# Mutating a nanobody against a glutaredoxin domain

The target is a glutaredoxin domain-containing protein from Gammaproteobacteria.

Target sequence: MNIRKIKKYLLPTLLYGAVAYSLFFIYQDQIRVLTQEVSAREIDPQCDIIMYTTADCPYCKKAKKYLASQGAQWCEKDIEWSDEDMAMFRKLGGKGTPLTIIGNQVIGGYVKSRFDQALQQLK

Starting nanobody, numbered sequentially along the chain: QVQLVESGGGLVQPGGSLRLSCAASRSTLSIYLVGWYRQAPGKERESVASHTVSGKTYYADSVKGRFTISRDNAKNTVYLQMNSLKPEDTAVYYCTTRLPFSPDRSWGQGTQVTVSS

Predicted complex (target, then binder):
């Protein structure tokens, strides 16, 4: 058994493993958010659909009109009043409104095809 | 890095009125959501009123109909008109700002309002 060959391959592998483990531990919460599905009911148990809104939001109006036309019901979260809703909006990666959660689908803006897909999966 | 300075607090009898002012510097208020919070002794800080960039106003239920928030972007100033004051309105009042899609607030130092018979 050649100890120098073992050290040649084993030490860099352990070092890369230790670095990768350290990076995973440091960024664990960010990785978990990126890879885990977020459900509307986990945020608010009474809501299958959540829409984060502001008062002057033309695409929020379009999104609400579309949801109403499909017979859907949603919980509206006003980020201009509620600091708690603002904080969750940001945690979900929100950068503008609407930010809509339909079941476990997080949708930025008004994208009809994504709304359709998510509504179909919710049924 | 908006700097905020409140003024206009004081002692007032129940049923009286006060007008709080908040002067901003180092940035224009026109792009900010602005508001007033208050904190009574032994209680958590609570939101009182908010004024959006687009001009919509919000009020806590306990002050609706009595308090009015306004802003004057030309003077870079926010106001809180407080009418029909009650002893439970006694608190330190803080002016605050944030950008519309940011949770990060700037705060003034606060001004004391005392409503006492």

Every structure and every effect on binding described here comes from computation, not from an experiment.

## Around target E80 and W81

The first design carries the mutation L33D in CDR1, where the binder's leucine rests against target E80. Computed binding goes down sharply, and no reliable pose emerges. Aspartate probably brings a repelling negative charge up to the glutamate while removing nonpolar surface. The starting nanobody remains the incumbent, the best design so far and the parent of the next.

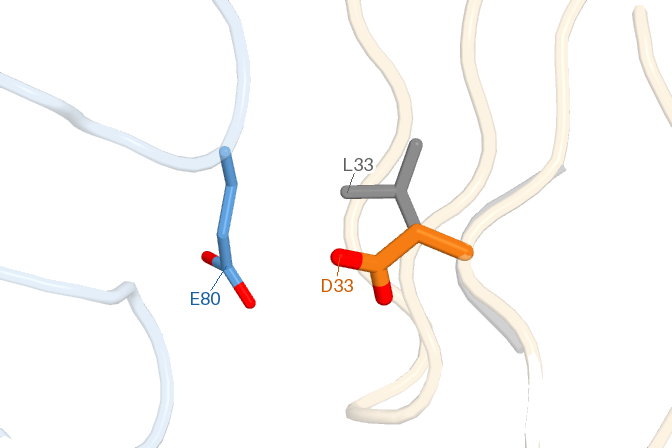
L33D laid onto the earlier pose beside target E80, with the old side chain gray, the new one orange and the target blue. Here and below, any dashes link polar atoms that lie close in one sampled model; the text follows the consensus of the predictions, so the two can differ.

Y59P replaces a CDR2 tyrosine that only grazes target W81. The result is a large predicted loss, with no convincing placement of the binder. So marginal a contact hardly explains this. More likely, proline, which restricts the backbone and lacks an amide hydrogen, distorts the strand that carries neighbouring interface residues.

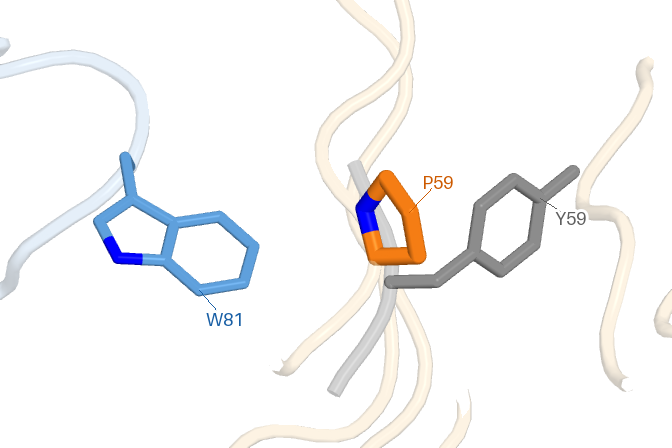
Y59P beside target W81.

Also in CDR2, T52L changes a threonine lying against target E80. The modelled interface deteriorates severely, and the pose becomes uncertain. The longer, wholly nonpolar leucine may fit poorly beside the charged glutamate.

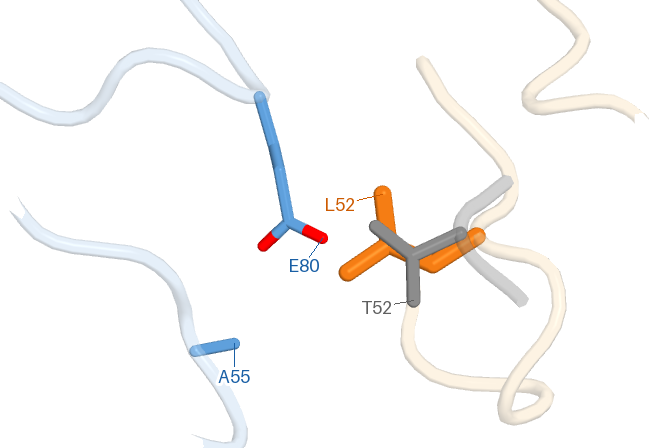
T52L with target A55 and E80.

## The target helix and the CDR2 flank

P103V alters a CDR3 proline that sits against M86 and R90 on a target helix. Computed binding is essentially unchanged, so the incumbent stays. Valine touches the same residues, suggesting that another compact side chain can stand in for the ring.

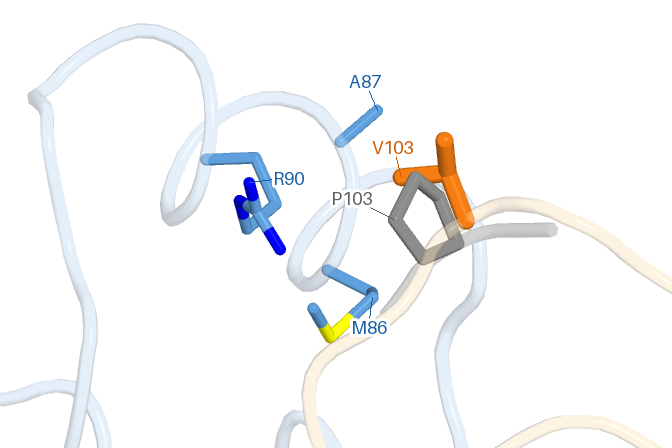
P103V with target M86, A87 and R90.

P103Q puts a polar side chain at that same contact with target M86 and R90. There is neither a predicted gain nor a loss, and proline is retained. Glutamine keeps R90 but meets target A87 in place of M86, so this position apparently need not be hydrophobic.

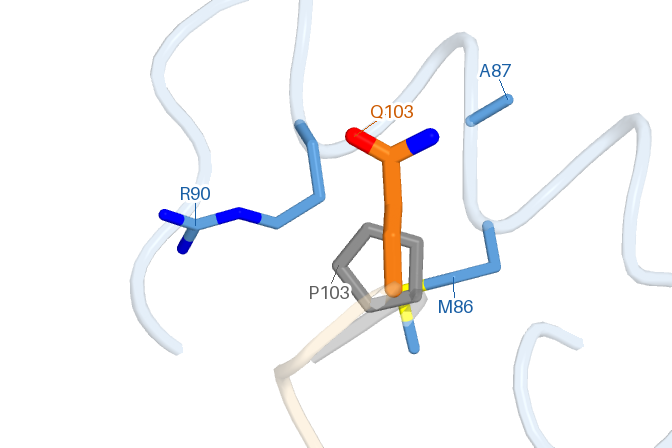
P103Q with target M86, A87 and R90.

Y58S removes a CDR2 tyrosine that hydrogen-bonds to target D78 and E80 and lies against both, as well as W81. The modelled interface holds about level, and the mutation is not adopted. Serine keeps only the W81 contact. The tyrosine's hydrogen bonds may bring little net benefit, since water can also satisfy those carboxylates.

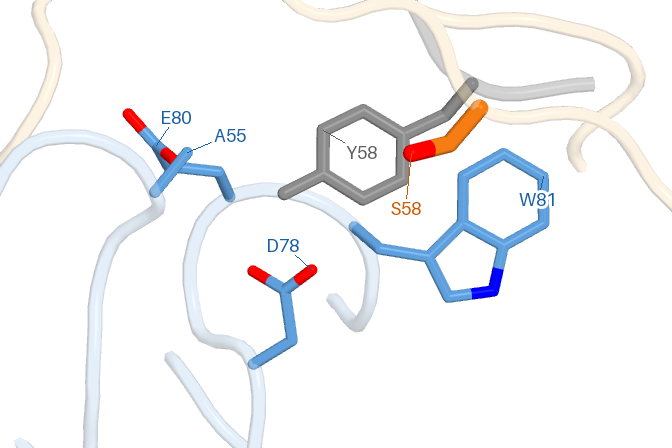
Y58S with target A55, D78, E80 and W81.

Y59F takes the hydroxyl off the binder tyrosine at the fringe of target W81. Computed binding scarcely moves, leaving the incumbent in place. Phenylalanine makes the same glancing contact. The hydroxyl thus seems dispensable, which is consistent with a structural explanation for Y59P.

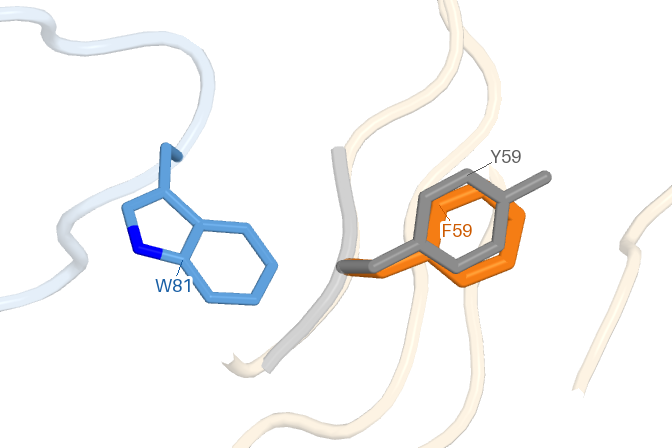
Y59F beside target W81.

In P103F, an aromatic ring replaces the proline next to target M86 and R90. A steep predicted loss follows, without a dependable pose. Since valine and glutamine are tolerated, the likely difficulty is the rigid bulk of phenylalanine so near the helix.

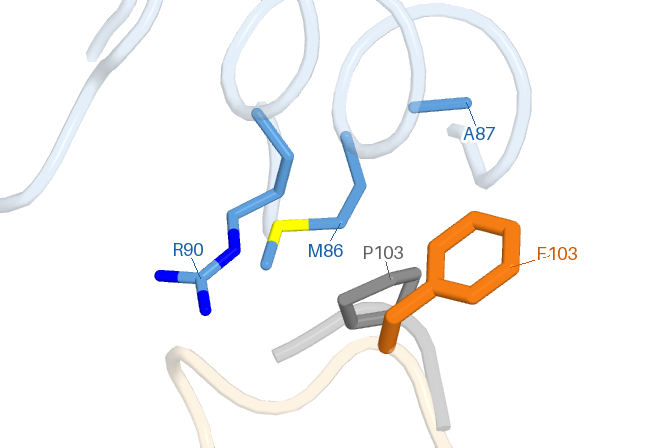
P103F with target M86, A87 and R90.

## Along target D78 to W81

R98S shortens a CDR3 arginine that hydrogen-bonds to the backbone of target I79 and leans on M86. Computed binding falls a long way, and the binder can no longer be placed with confidence. Serine is presumably too short to reach either partner.

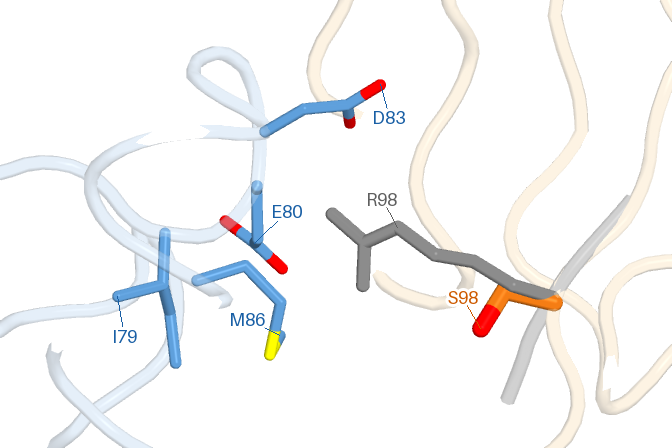
R98S laid onto the earlier pose, with target I79, E80, D83 and M86.

Y58R exchanges the tyrosine that contacts target D78, E80 and W81 for arginine. The modelled interface improves, and this design becomes the incumbent. Binder R58 forms a salt bridge with D78 while staying against W81. Because serine and tyrosine perform alike here, the gain probably comes from bringing a positive charge to an acidic patch.

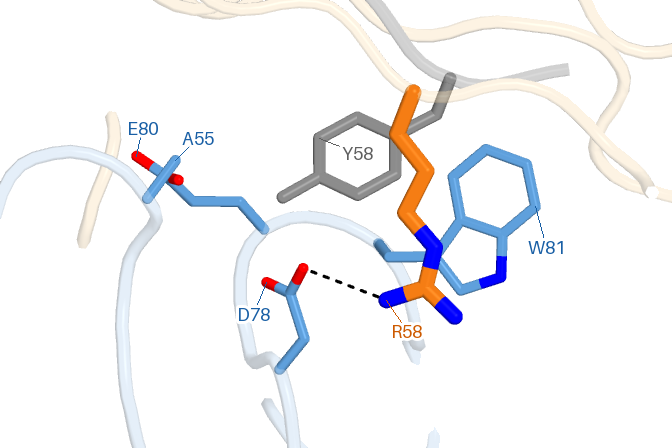
Y58R with target A55, D78, E80 and W81.

R58L swaps that arginine, with its bridge to target D78 and its contact with W81, for leucine. Computed binding goes down, so R58 stays. Leucine touches target E80 and W81 but cannot pair with D78. Elsewhere, binder P103 gains contact with target M86, and a backbone hydrogen bond from binder F101 to target R90 disappears. The missing charge pair is the simplest explanation, though these shifts may contribute.

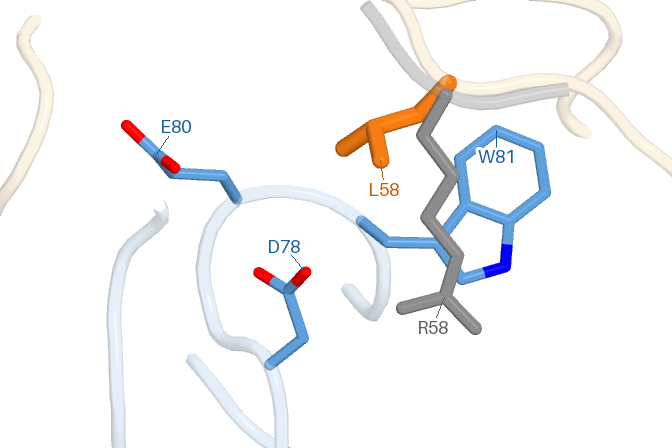
R58L with target D78, E80 and W81.

R98T places threonine where arginine reaches the target's I79 backbone and M86. This is a predicted loss. Threonine makes no lasting contact with the target, and the surroundings adjust. Binder S47 and K56 gain hydrogen bonds to the backbones of target W81 and A55, respectively, and K56 meets target D56. Meanwhile, binder T52 leaves target E80 and binder S54 leaves D56. The new contacts apparently cannot make up for those lost.

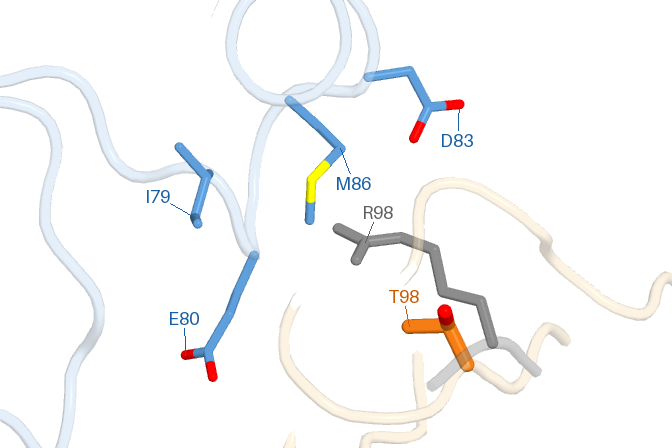
R98T with target I79, E80, D83 and M86.

S50V changes a CDR2 serine that lies against target W81. Computed binding goes up, making the design with both Y58R and S50V the incumbent. Valine touches the same tryptophan, while binder S54 loses contact with target D56. No new partner accounts for the gain, but valine's methyl groups plausibly suit the broad indole ring better than a hydroxyl does.

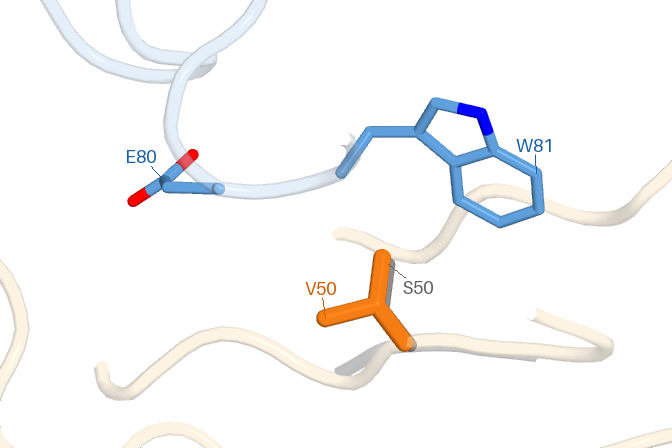
S50V with target E80 and W81.

## CDR3 between target loop and helix

On this background, R98K keeps the positive charge of the arginine that contacts target I79 and M86. The modelled interface deteriorates. Lysine loses the I79 backbone hydrogen bond and only brushes M86, and binder T52 parts from target E80. Charge alone seems insufficient: the reach and hydrogen-bonding geometry of arginine's flat guanidinium group probably matter too.

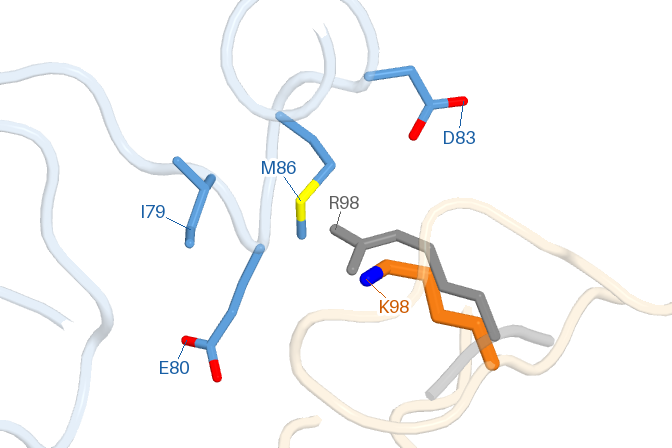
R98K with target I79, E80, D83 and M86.

R98E reverses the charge at the same contact with the target's I79 backbone and M86. The predicted loss is large, and no trustworthy pose remains. Glutamate cannot donate the hydrogen bond, and nearby target E80 and D83 are likely to repel it.

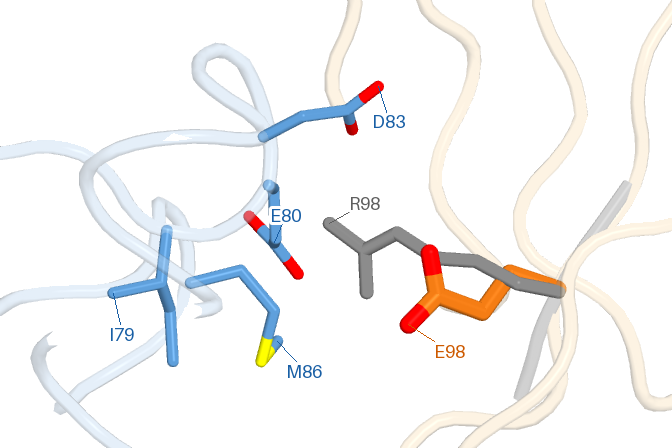
R98E laid onto the earlier pose, with target I79, E80, D83 and M86.

P100Y replaces a CDR3 proline that makes only faint contact with target M86. Computed binding declines, and the incumbent stands. The tyrosine lies against target E80 and hydrogen-bonds to it, and binder R98 gains a salt bridge with target D83. Binder F101 picks up target M86 but loses T54. Proline may hold the loop in a shape that seats F101 well, an advantage the added contacts do not repay.

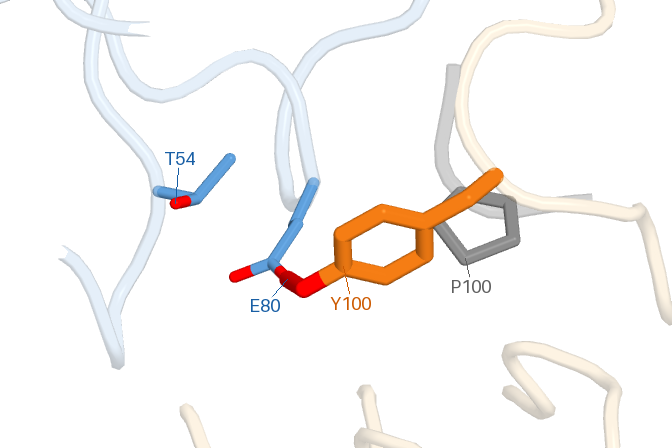
P100Y with target T54 and E80.

R98Y substitutes an aromatic side chain for the arginine spanning the target's I79 backbone and M86. The modelled interface worsens, so arginine is kept. Tyrosine instead contacts target E80 and hydrogen-bonds to its backbone. Binder Y37 and S47 gain hydrogen bonds to the target's W81 backbone, Y37 settles against target D83, and binder T52 loses E80. As with threonine, bonds made elsewhere seem a poor substitute for the one to I79.

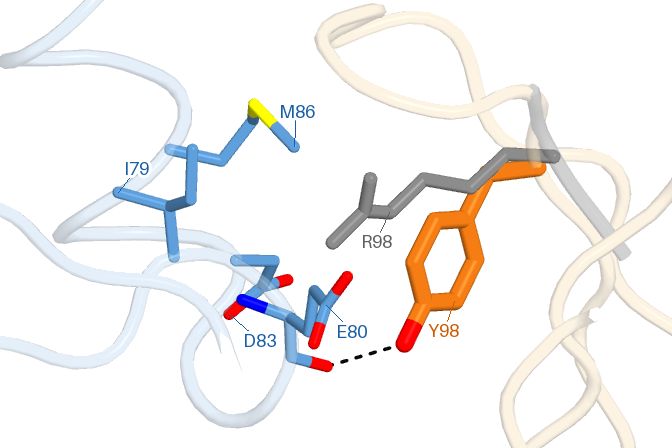
R98Y with target I79, E80, D83 and M86.

## What this target wants from a binder

The best design overall carries S50V and Y58R. Its computed binding is far better than that of the start, and its interface is predicted with confidence.

Final sequence: QVQLVESGGGLVQPGGSLRLSCAASRSTLSIYLVGWYRQAPGKERESVAVHTVSGKTRYADSVKGRFTISRDNAKNTVYLQMNSLKPEDTAVYYCTTRLPFSPDRSWGQGTQVTVSS

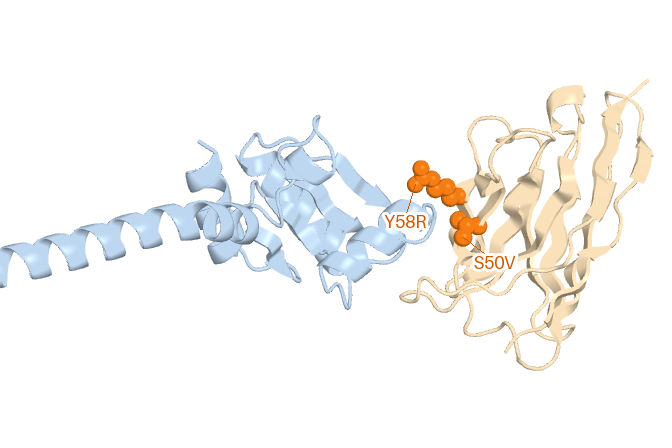
The final complex, with the target pale blue, the binder pale orange and the side chains changed by S50V and Y58R as orange spheres.

The predictions favor a binder that meets the target's acidic residues with positive charge and covers W81 with nonpolar surface. Binder R58 pairs with target D78, while binder R105 pairs with target D83, which also accepts a hydrogen bond from binder Y37. Target W81 is surrounded by binder S47, V50, R58 and A60, with the small hydrophobic valine preferred to serine at position 50.

In CDR3, the predictions favor arginine at position 98 over every replacement tried, even lysine, probably because it reaches both the target's I79 backbone and M86. Binder F101 nestles among target T54, I79, F89 and G96, although no mutation tests its contribution. Binder position 103 accepts proline, valine or glutamine, and position 59 accepts tyrosine or phenylalanine.

The binder changes to avoid, on these predictions, are a negative charge at 33 or 98, leucine at 52 or in place of R58, proline at 59, tyrosine for P100, and a bulky ring at 103. Added contacts bring no predicted gain in the designs where they come at the expense of R98 or the seating of F101.